# Shaping a minibinder for a GNAT family N-acetyltransferase

The binder covered a patch of a GNAT family N-acetyltransferase where a glycine-rich loop, with backbone groups free for hydrogen bonding, lay beside helices bearing aromatic and other nonpolar side chains. Arginines in and next to the loop added positive charge.

Target sequence: MRIRPARPDEAALLSAIALRSKAYWGYDEAFMAACREELTLDPAAIERRRTAVAEAGGRVLGFVTLVGTPPQGELGMLFVEPDSIGRGVGRRLVDHVRERAGAIGFRRLTIDADPNAEPFYLAMGATRIGTTPSESIPGRELPLLALEIAAAAGA

Starting binder sequence: SKKLSFKELLKLIKEVIEKLRKKLKEGKLTAELSLKAMALIEEEAEEMENPEEGKEAWKIFQDKFAELF

Computed backbone of the complex, before any changes:
């Protein structure tokens, strides 16, 4: 398994991965329909959001995005194919985004976390700093987490 | 006060991770279950007689838990 930049022509593939990954946690069709727009990437966003994929055997297993301008940014999306859960794909993608964020000059990334993913982010060293409203589901509050980034230069 | 040895805590960690992995594969792992497991292991690690072994065990648990994803 290796991590590489996503290509703009992978936008539909990554959007499909996001939908499958979100649905895996048992969300019903109405919930998934309400989230579809937020889970859809366009080709122009691929480079703008610094999108990276985890790949093995020519197959994309998951992806991560890094958004914003230093020193404060956001881990925007992180999704893993359901049949690849248990292989450390999410951990490898977070390690990658952490390293890249440091190299770019970020000192902190926020995460609007799906509640089902909060324990994973906590295990990766994120801390809960509050809640934030869901963009897609009225009245829903999401865990708001922060991941502190070590400076890459002069380490 | 009944404290686990380092070996006993590592065995508990293995057992907890195996249970969580099974729940994950079945599509039944909830955030509540994960947070309860994390709290259990963290408490046991904090109560260890040797604080450095407690920190090590906690790190081992966090690494194994993150590997599930």
């Amino acid at each position: 398994m290796r991590i590489r930049p996503a290509r703009p022509d992978e936008a539909a593939l990554l959007s499909a991965i996001a939908l499958r990954s979100k649905a895996y946690w048992g969300y019903d069709e109405a919930f998934m329909a309400a989230c579809r727009e937020e889970l859809t990437l366009d080709p122009a966003a691929i480079e703008r959001r610094r999108t990276a994929v985890a790949e093995a055997g020519g197959r994309v297993l998951g992806f991560v995005t890094l958004v914003g301008t230093p020193p404060q940014g956001e881990l925007g999306m992180l999704f893993v194919e359901p049949d690849s859960i248990g292989r450390g794909v999410g951990r490898r993608l977070v390690d990658h985004v952490r390293e890249r964020a440091g190299a770019i000059g970020f000192r902190r990334l926020t995460i609007d976390a799906d509640p089902n993913a909060e324990p994973f982010y906590l295990a990766m060293g994120a801390t809960r700093i509050g809640t934030t409203p869901s963009e897609s589901i009225p009245g829903r509050e999401l865990p708001l987490l922060a991941l502190e980034i070590a400076a890459a230069a002069g380490a | 006060s009944k404290k686990l040895s380092f070996k006993e805590l590592l065995k508990l960690i293995k057992e907890v991770i195996e249970k969580l992995r099974k729940k994950l594969k079945e599509g039944k792992l909830t955030a509540e279950l994960s947070l309860k497991a994390m709290a259990l292991i963290e408490e046991e690690a904090e109560e260890m007689e040797n604080p450095e072994e407690g920190k090590e065990a906690w790190k081992i648990f966090q690494d194994k838990f993150a590997e599930l994803f």

The binder had 69 residues and three helices. The end of its first helix met target Y24 and I85, its second helix crossed target P119, and its C-terminal end lay along target G86 to R91, reaching target W25 and F120. Below, target residues are always identified as such, and all others belong to the binder.

Every structure and effect on binding here came from a prediction model, so each is a presumably sensible guess rather than a measurement. A script chose the replacements and made each mutant from the running best, which at first was the starting design.

## Mutant 1: L68→T/F69→E

L68 made a backbone hydrogen bond with target G86. F69, the terminal residue, rested against target W25 and F120 while its backbone bonded to target V89 and G90. The mutant was a far poorer predicted binder and was dropped. The model could not place it reliably, perhaps because a charged glutamate suited the aromatic surface badly.

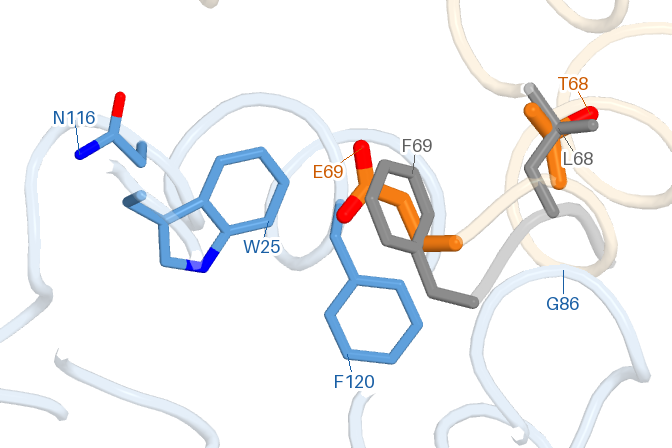
L68→T/F69→E near target W25, G86, N116 and F120, with old side chains in gray, new ones in orange and target residues in blue. Dashes in these pictures mark polar contacts in a single prediction; only those that persist from model to model count as bonds in the text.

## Mutant 2: G27→R/E67→Y

G27, in the loop after the first helix, only grazed target Y24. E67, in the third helix, formed a salt bridge with target R91 and a backbone hydrogen bond with target G88. The pair was predicted to improve binding and became the running best. R27 now leaned on target Y24, while Y67 kept the backbone bond and lay across target R87, G88 and R91. The added packing probably outweighed the lost salt bridge, though neither replacement was tested alone.

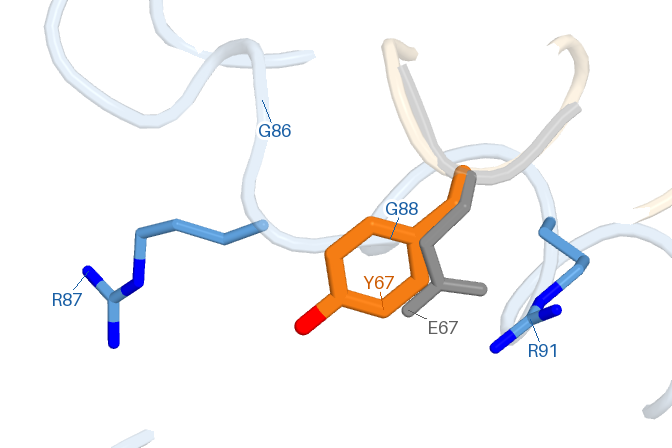
E67→Y beside target G86, R87, G88 and R91.

## Mutant 3: V16→I/A31→P

V16, in the first helix, had no lasting target contact, and A31, early in the second, touched target P119. By the model, this mutant was more likely to bind, and both replacements were carried forward. I16 stayed off the interface, but P31 reached target P115 and N116 as well as P119. Proline is well tolerated near the start of a helix, and its ring may have fitted this surface more closely, although I16 could have contributed indirectly.

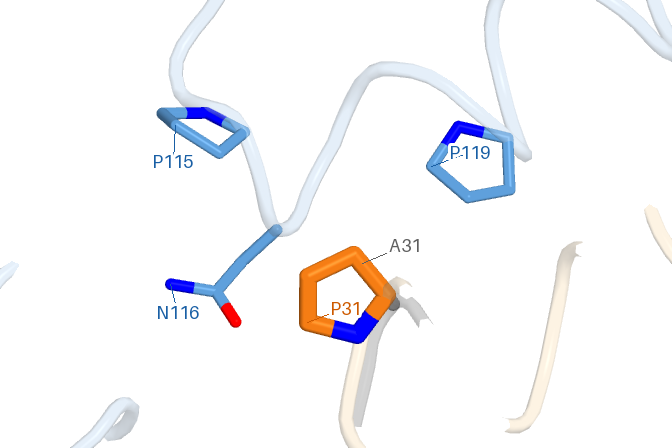
A31→P with target P115, N116 and P119.

## Mutant 4: A66→W/F69→Q

A66, in the third helix, sat among target R91, F120 and M124, and F69 lay against target W25 and F120. These replacements were expected to hurt binding badly and were discarded. No dependable arrangement of the complex emerged. Tryptophan may have crowded a space suited to a methyl group, while glutamine removed an aromatic partner for the target's rings.

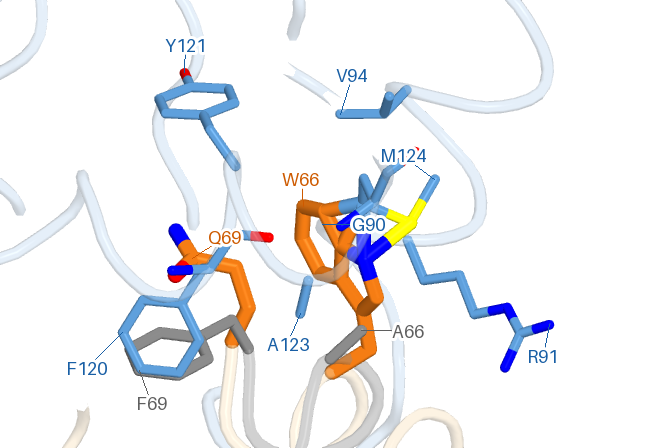
A66→W/F69→Q among target residues including R91, F120, A123 and M124.

## Mutant 5: P31→V/L68→S

P31 touched target P115, N116 and P119, and L68 bonded through its backbone to target G86. Predicted binding weakened sharply, so the running best stood. V31 and S68 preserved those contacts, yet F69 lost its backbone hydrogen bond to target G90. Serine may have loosened the neighboring terminus, but the contacts at the replaced positions did not explain so large a loss.

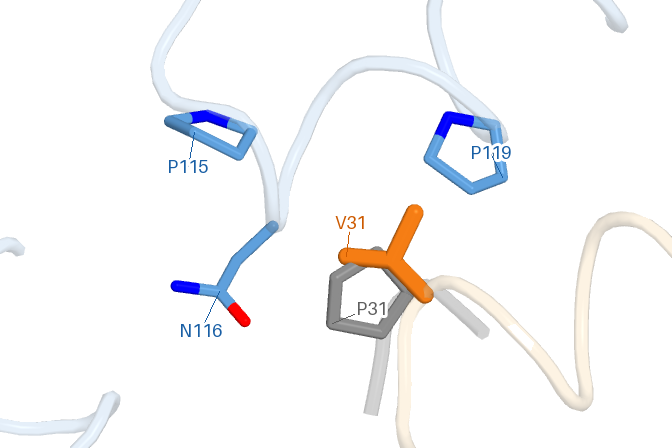
P31→V next to target P115, N116 and P119.

## Mutant 6: D63→Y/L68→F/F69→M

D63, in the third helix, formed a salt bridge with target R91, L68 bonded to target G86, and F69 contacted target W25, F120 and G90. The result was a poorer predicted binder, which was not kept. Y63 hydrogen-bonded to target R91 without the charge pairing, and F68 retained the backbone bond. M69 touched only target F120, suggesting that a flexible nonpolar chain replaced just part of the ring's role.

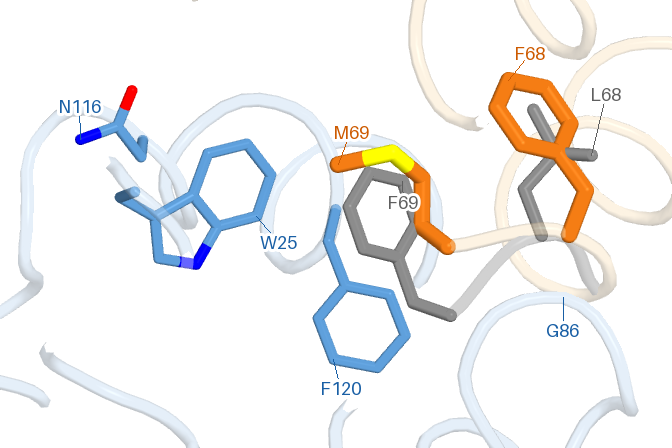
L68→F/F69→M near target W25, G86, N116 and F120.

## Mutant 7: L24→D/S34→Y/F69→M

L24, in the first helix, nestled against target W25 and I85, with a hydrogen bond from its backbone to target Y24. S34 touched target P119, and F69 met target W25 and F120. The model judged this mutant much less likely to bind, and it was set aside. Its placement was uncertain. M69 had come with a milder loss in mutant 6, so charge at 24 or bulk at 34 plausibly added to the damage.

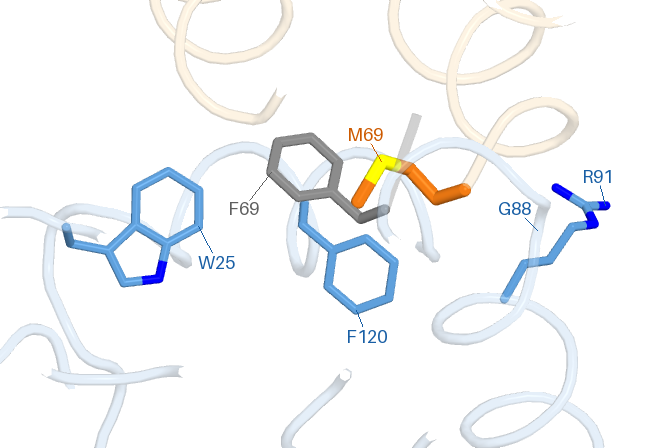
F69→M with target W25, G88, R91 and F120.

## Mutant 8: R27→F/F69→L

R27 lay on target Y24, while F69 spanned target W25 and F120 and bonded to target G90. The pair was predicted to impair binding severely, leaving the running best unchanged. F27 still met target Y24, but L69 kept only target F120. Hydrophobicity alone seemed insufficient at 69, although losing the arginine may also have mattered.

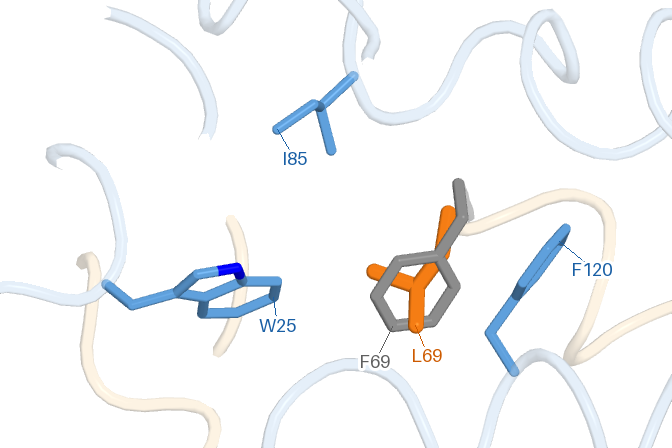
F69→L beside target W25, I85 and F120.

## Mutant 9: S34→Y/A66→Q/L68→H

S34, in the second helix, faced target P119, A66 touched target R91, F120 and M124, and L68 bonded to target G86. A large drop in predicted binding ruled this mutant out. The model found no trustworthy position for it. Enlarging two small interface residues may have held the helices away from the target.

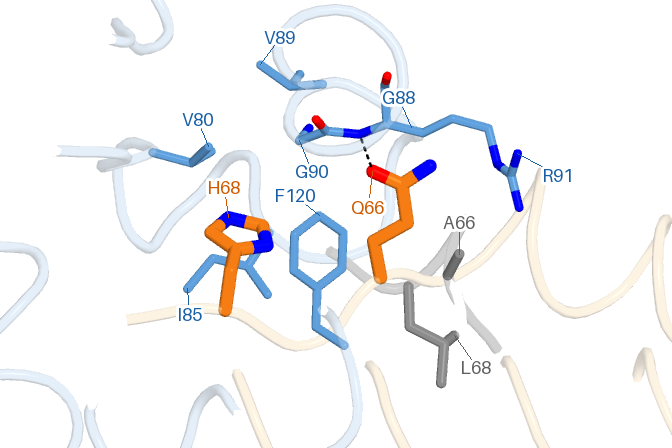
A66→Q/L68→H near target residues including I85, G88, R91 and F120.

## Mutant 10: P31→H/S34→M/F69→V

P31 and S34 both rested on target P119, and F69 on target W25 and F120. This combination was far less likely to bind, by the model, and was dropped. With no reliable complex to inspect, one can only suppose that the larger residues crowded the second helix's contact, or that valine was too short to span the target's aromatic pair.

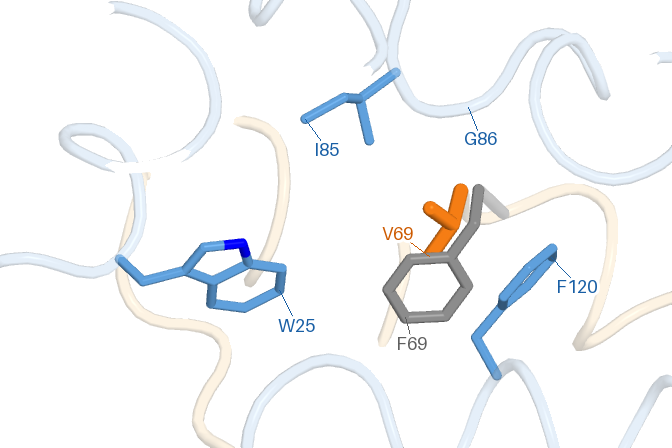
F69→V with target W25, I85, G86 and F120.

## Mutant 11: A66→Q/Y67→D

A66 fitted against target R91, F120 and M124, and Y67 covered target R87 and G88. The replacements were predicted to weaken binding greatly and were not retained. Q66 gained a hydrogen bond to the backbone of target A123, and D67 a salt bridge with target R91, but both Q66 and F65 were out of contact with target F120. New polar bonds apparently did not repay the lost packing.

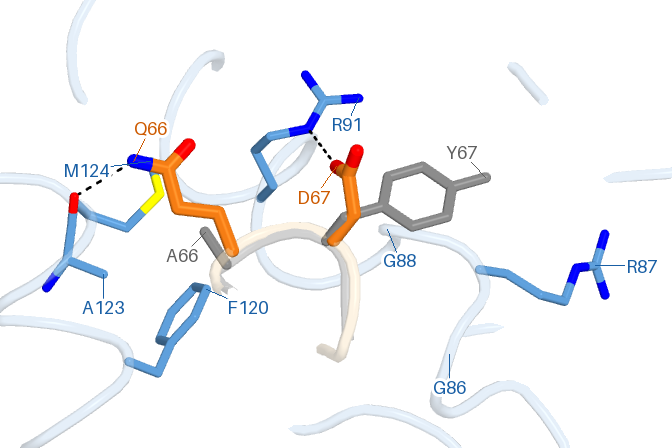
A66→Q/Y67→D among target residues including R87, R91, F120 and A123.

## Mutant 12: F65→Y/Y67→R/F69→N

F65 lay against target P119, F120 and A123, Y67 against target R87 and G88, and F69 against target W25 and F120. The mutant was a much poorer predicted binder, and the running best stayed. Y65 kept its contacts, but R67 put positive charge near target R91. N69 bonded to the backbone of target V89 and G90 yet missed target W25, as did L24, and A66 lost target F120. Repulsion and thinner packing probably both contributed.

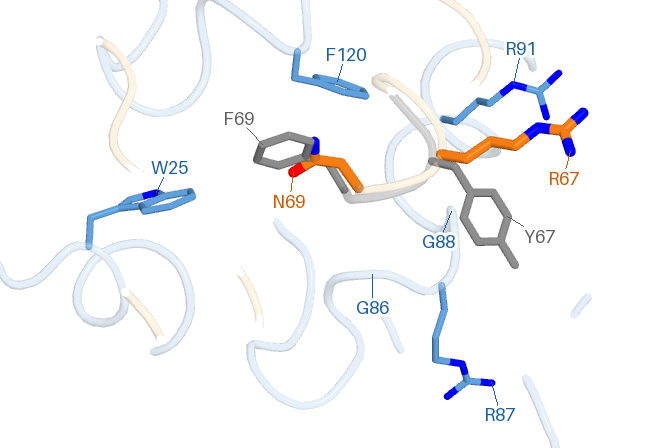
Y67→R/F69→N near target W25, R87, G88, R91 and F120.

## Mutant 13: L24→S/Q62→W

L24 touched target Y24, W25 and I85, whereas Q62, in the third helix, only brushed target L122 and A123. Binding was expected to suffer heavily, and neither replacement was kept. The model could not settle how the chains met. Serine may have stripped away a nonpolar contact, and tryptophan may have lacked room.

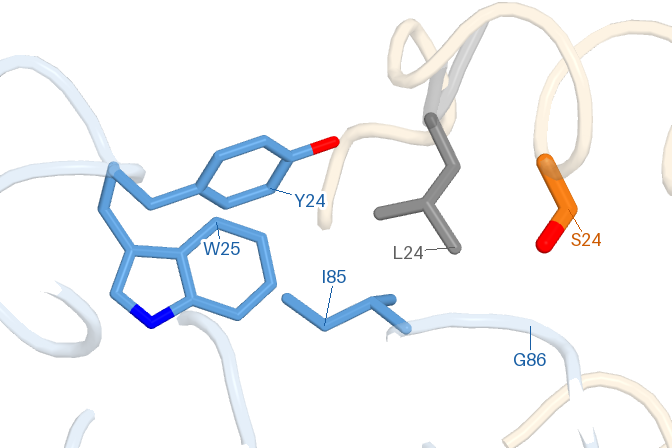
L24→S beside target Y24, W25, I85 and G86.

## Mutant 14: K25→T/R27→L/A66→L

K25, at the end of the first helix, skimmed target Y24, and R27 pressed against the same ring. A66 sat by target R91, F120 and M124. The model rated this mutant far less likely to bind, so it was discarded. Its position on the target was unresolved. Leucine at 66, like tryptophan and glutamine, may have been too large, though the other replacements could share the blame.

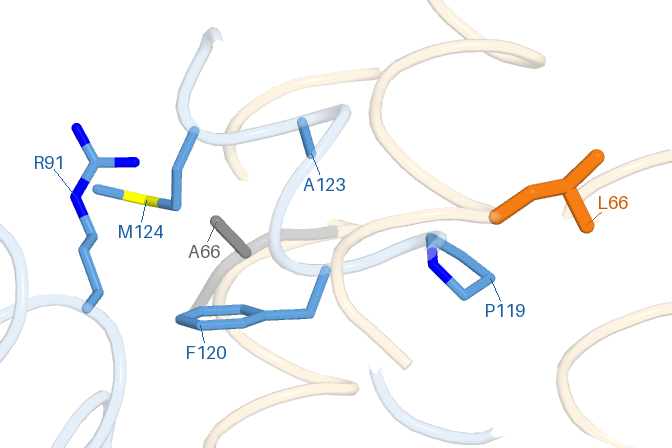
A66→L laid onto the earlier design's pose, with target R91, P119, F120, A123 and M124.

## Mutant 15: D63→N/Y67→D

D63 paired with the charge of target R91, and Y67 lay along target R87 and G88. The changes were predicted to impair binding and were left behind. N63 merely touched target R91, while D67 took over the salt bridge but lost target R87. Moving the charge seemingly did not compensate for removing the ring. The steeper loss in mutant 11, which shared D67, hinted that Q66 had done harm of its own.

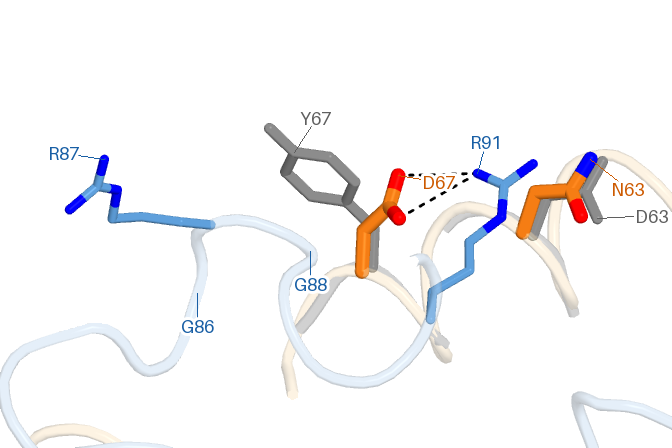
D63→N/Y67→D with target G86, R87, G88 and R91.

## Mutant 16: L24→P/D63→T/F69→N

L24 and F69 both touched target W25, and D63 formed its salt bridge with target R91. Predicted binding fell steeply, and the running best held. The modelled complex was too uncertain to read. Proline may have distorted the end of the first helix, while the other replacements removed a charge and an aromatic ring.

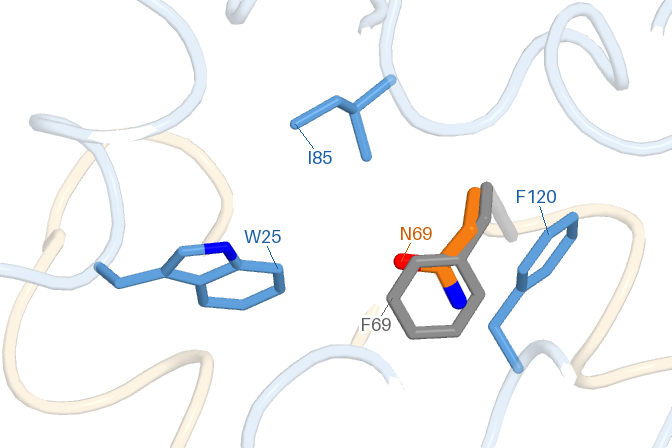
F69→N near target W25, I85 and F120.

## Mutant 17: Y67→S/F69→H

Y67 covered target R87 and G88, and F69 bridged target W25 and F120. This pair was expected to hurt binding greatly and was not adopted. S67 hydrogen-bonded to target R91, and H69 touched target F120 and bonded to the backbone of target V89 and G90. However, neither H69 nor L24 reached target W25, and A66 lost target F120. As in mutant 12, hydrogen bonds seemed a poor substitute for nonpolar contact.

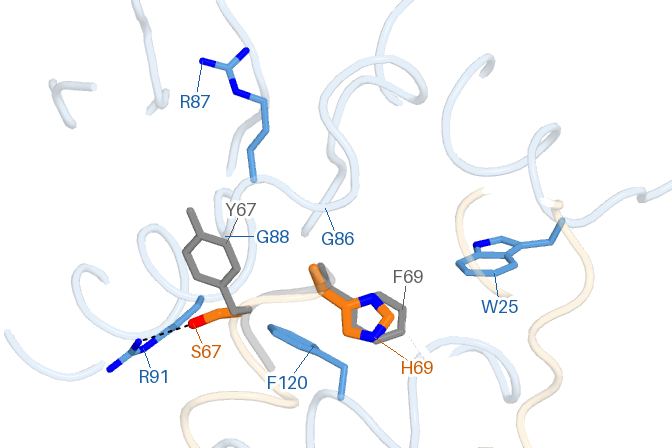
Y67→S/F69→H beside target W25, R87, G88, R91 and F120.

## Mutant 18: K2→M/L20→I/L33→E

K2 lay near the N terminus, L20 in the first helix and L33 in the second, all without persistent target contact. Together the replacements were predicted to strengthen binding, and the mutant became the running best. The new residues also stayed off the interface, but R27 gained a hydrogen bond to the backbone of target A23. A subtle adjustment of the fold was possible, though the contacts did not reveal which replacement helped or how.

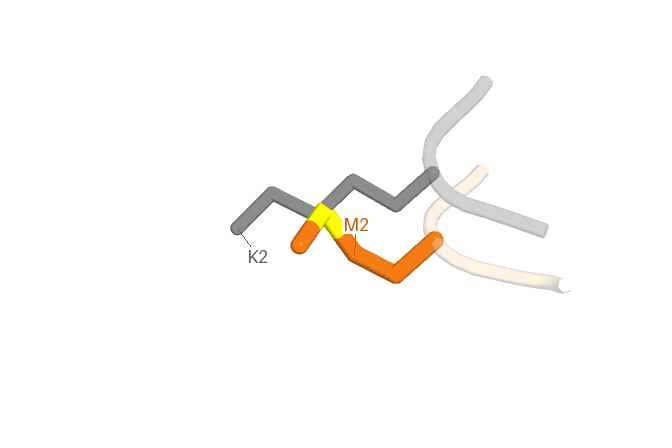
K2→M, with no target residue near enough to be drawn.

## Mutant 19: R27→E/L35→V/Y67→N

R27 hydrogen-bonded to the backbone of target A23 and Y24, L35 touched target P119, and Y67 stretched over target G86, R87, G88 and R91. The mutant was a far poorer predicted binder and was dropped. E27 still touched target Y24 but lost the hydrogen bonds, as expected of a side chain unable to donate them. V35 scarcely reached target P119, N67 lost target G86 and R87, and M38 parted from target A123. These losses probably added up.

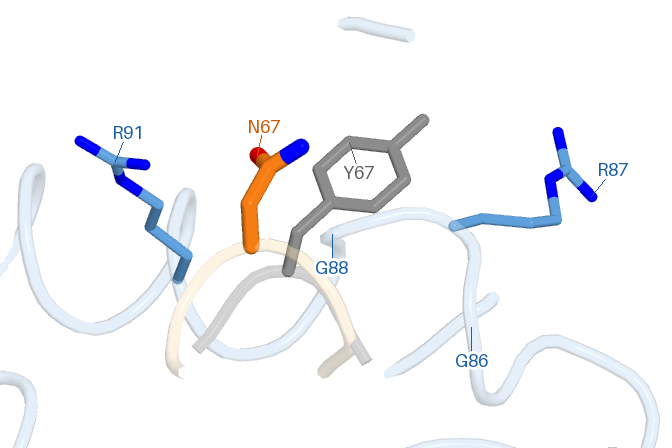
Y67→N with target G86, R87, G88 and R91.

## The best design and what the target favored

Mutant 18 was the best overall and a far better predicted binder than the start, with a confidently modelled interface. It carried K2→M/V16→I/L20→I/G27→R/A31→P/L33→E/E67→Y.

Final binder sequence: SMKLSFKELLKLIKEIIEKIRKKLKERKLTPEESLKAMALIEEEAEEMENPEEGKEAWKIFQDKFAYLF

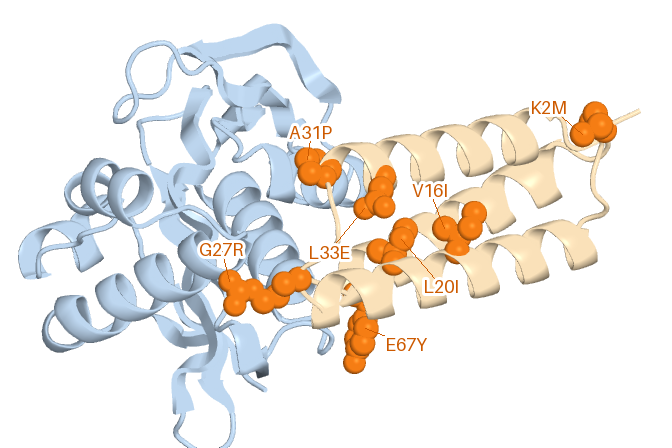
The whole final complex, with the target in pale blue, the binder in pale orange and side chains that differ from the start as orange spheres.

Replacements always came in groups, so preferences at single positions remained inferences. The predictions most consistently favored phenylalanine at 69, against target W25 and F120, and a small residue at 66, beside target R91, F120 and M124. They also favored leucine at 24, against target W25 and I85, and tyrosine at 67, along the target's glycine-rich loop. Backbone hydrogen bonds from positions 67, 68 and 69 to target G88, G86 and G90 completed this part of the interface.

Around target P119, the favored surface combined proline at 31 and a small serine at 34 with nonpolar L35, M38 and F65. Arginine at 27 offered hydrogen bonds to the backbone of target A23 and Y24. The predictions argued against bulk at 34 or 66, polar residues or proline at 24, positive charge beside target R91, and aliphatic or polar substitutes at 69. Across the site, they favored keeping close nonpolar and aromatic packing over trading it for a hydrogen bond or salt bridge.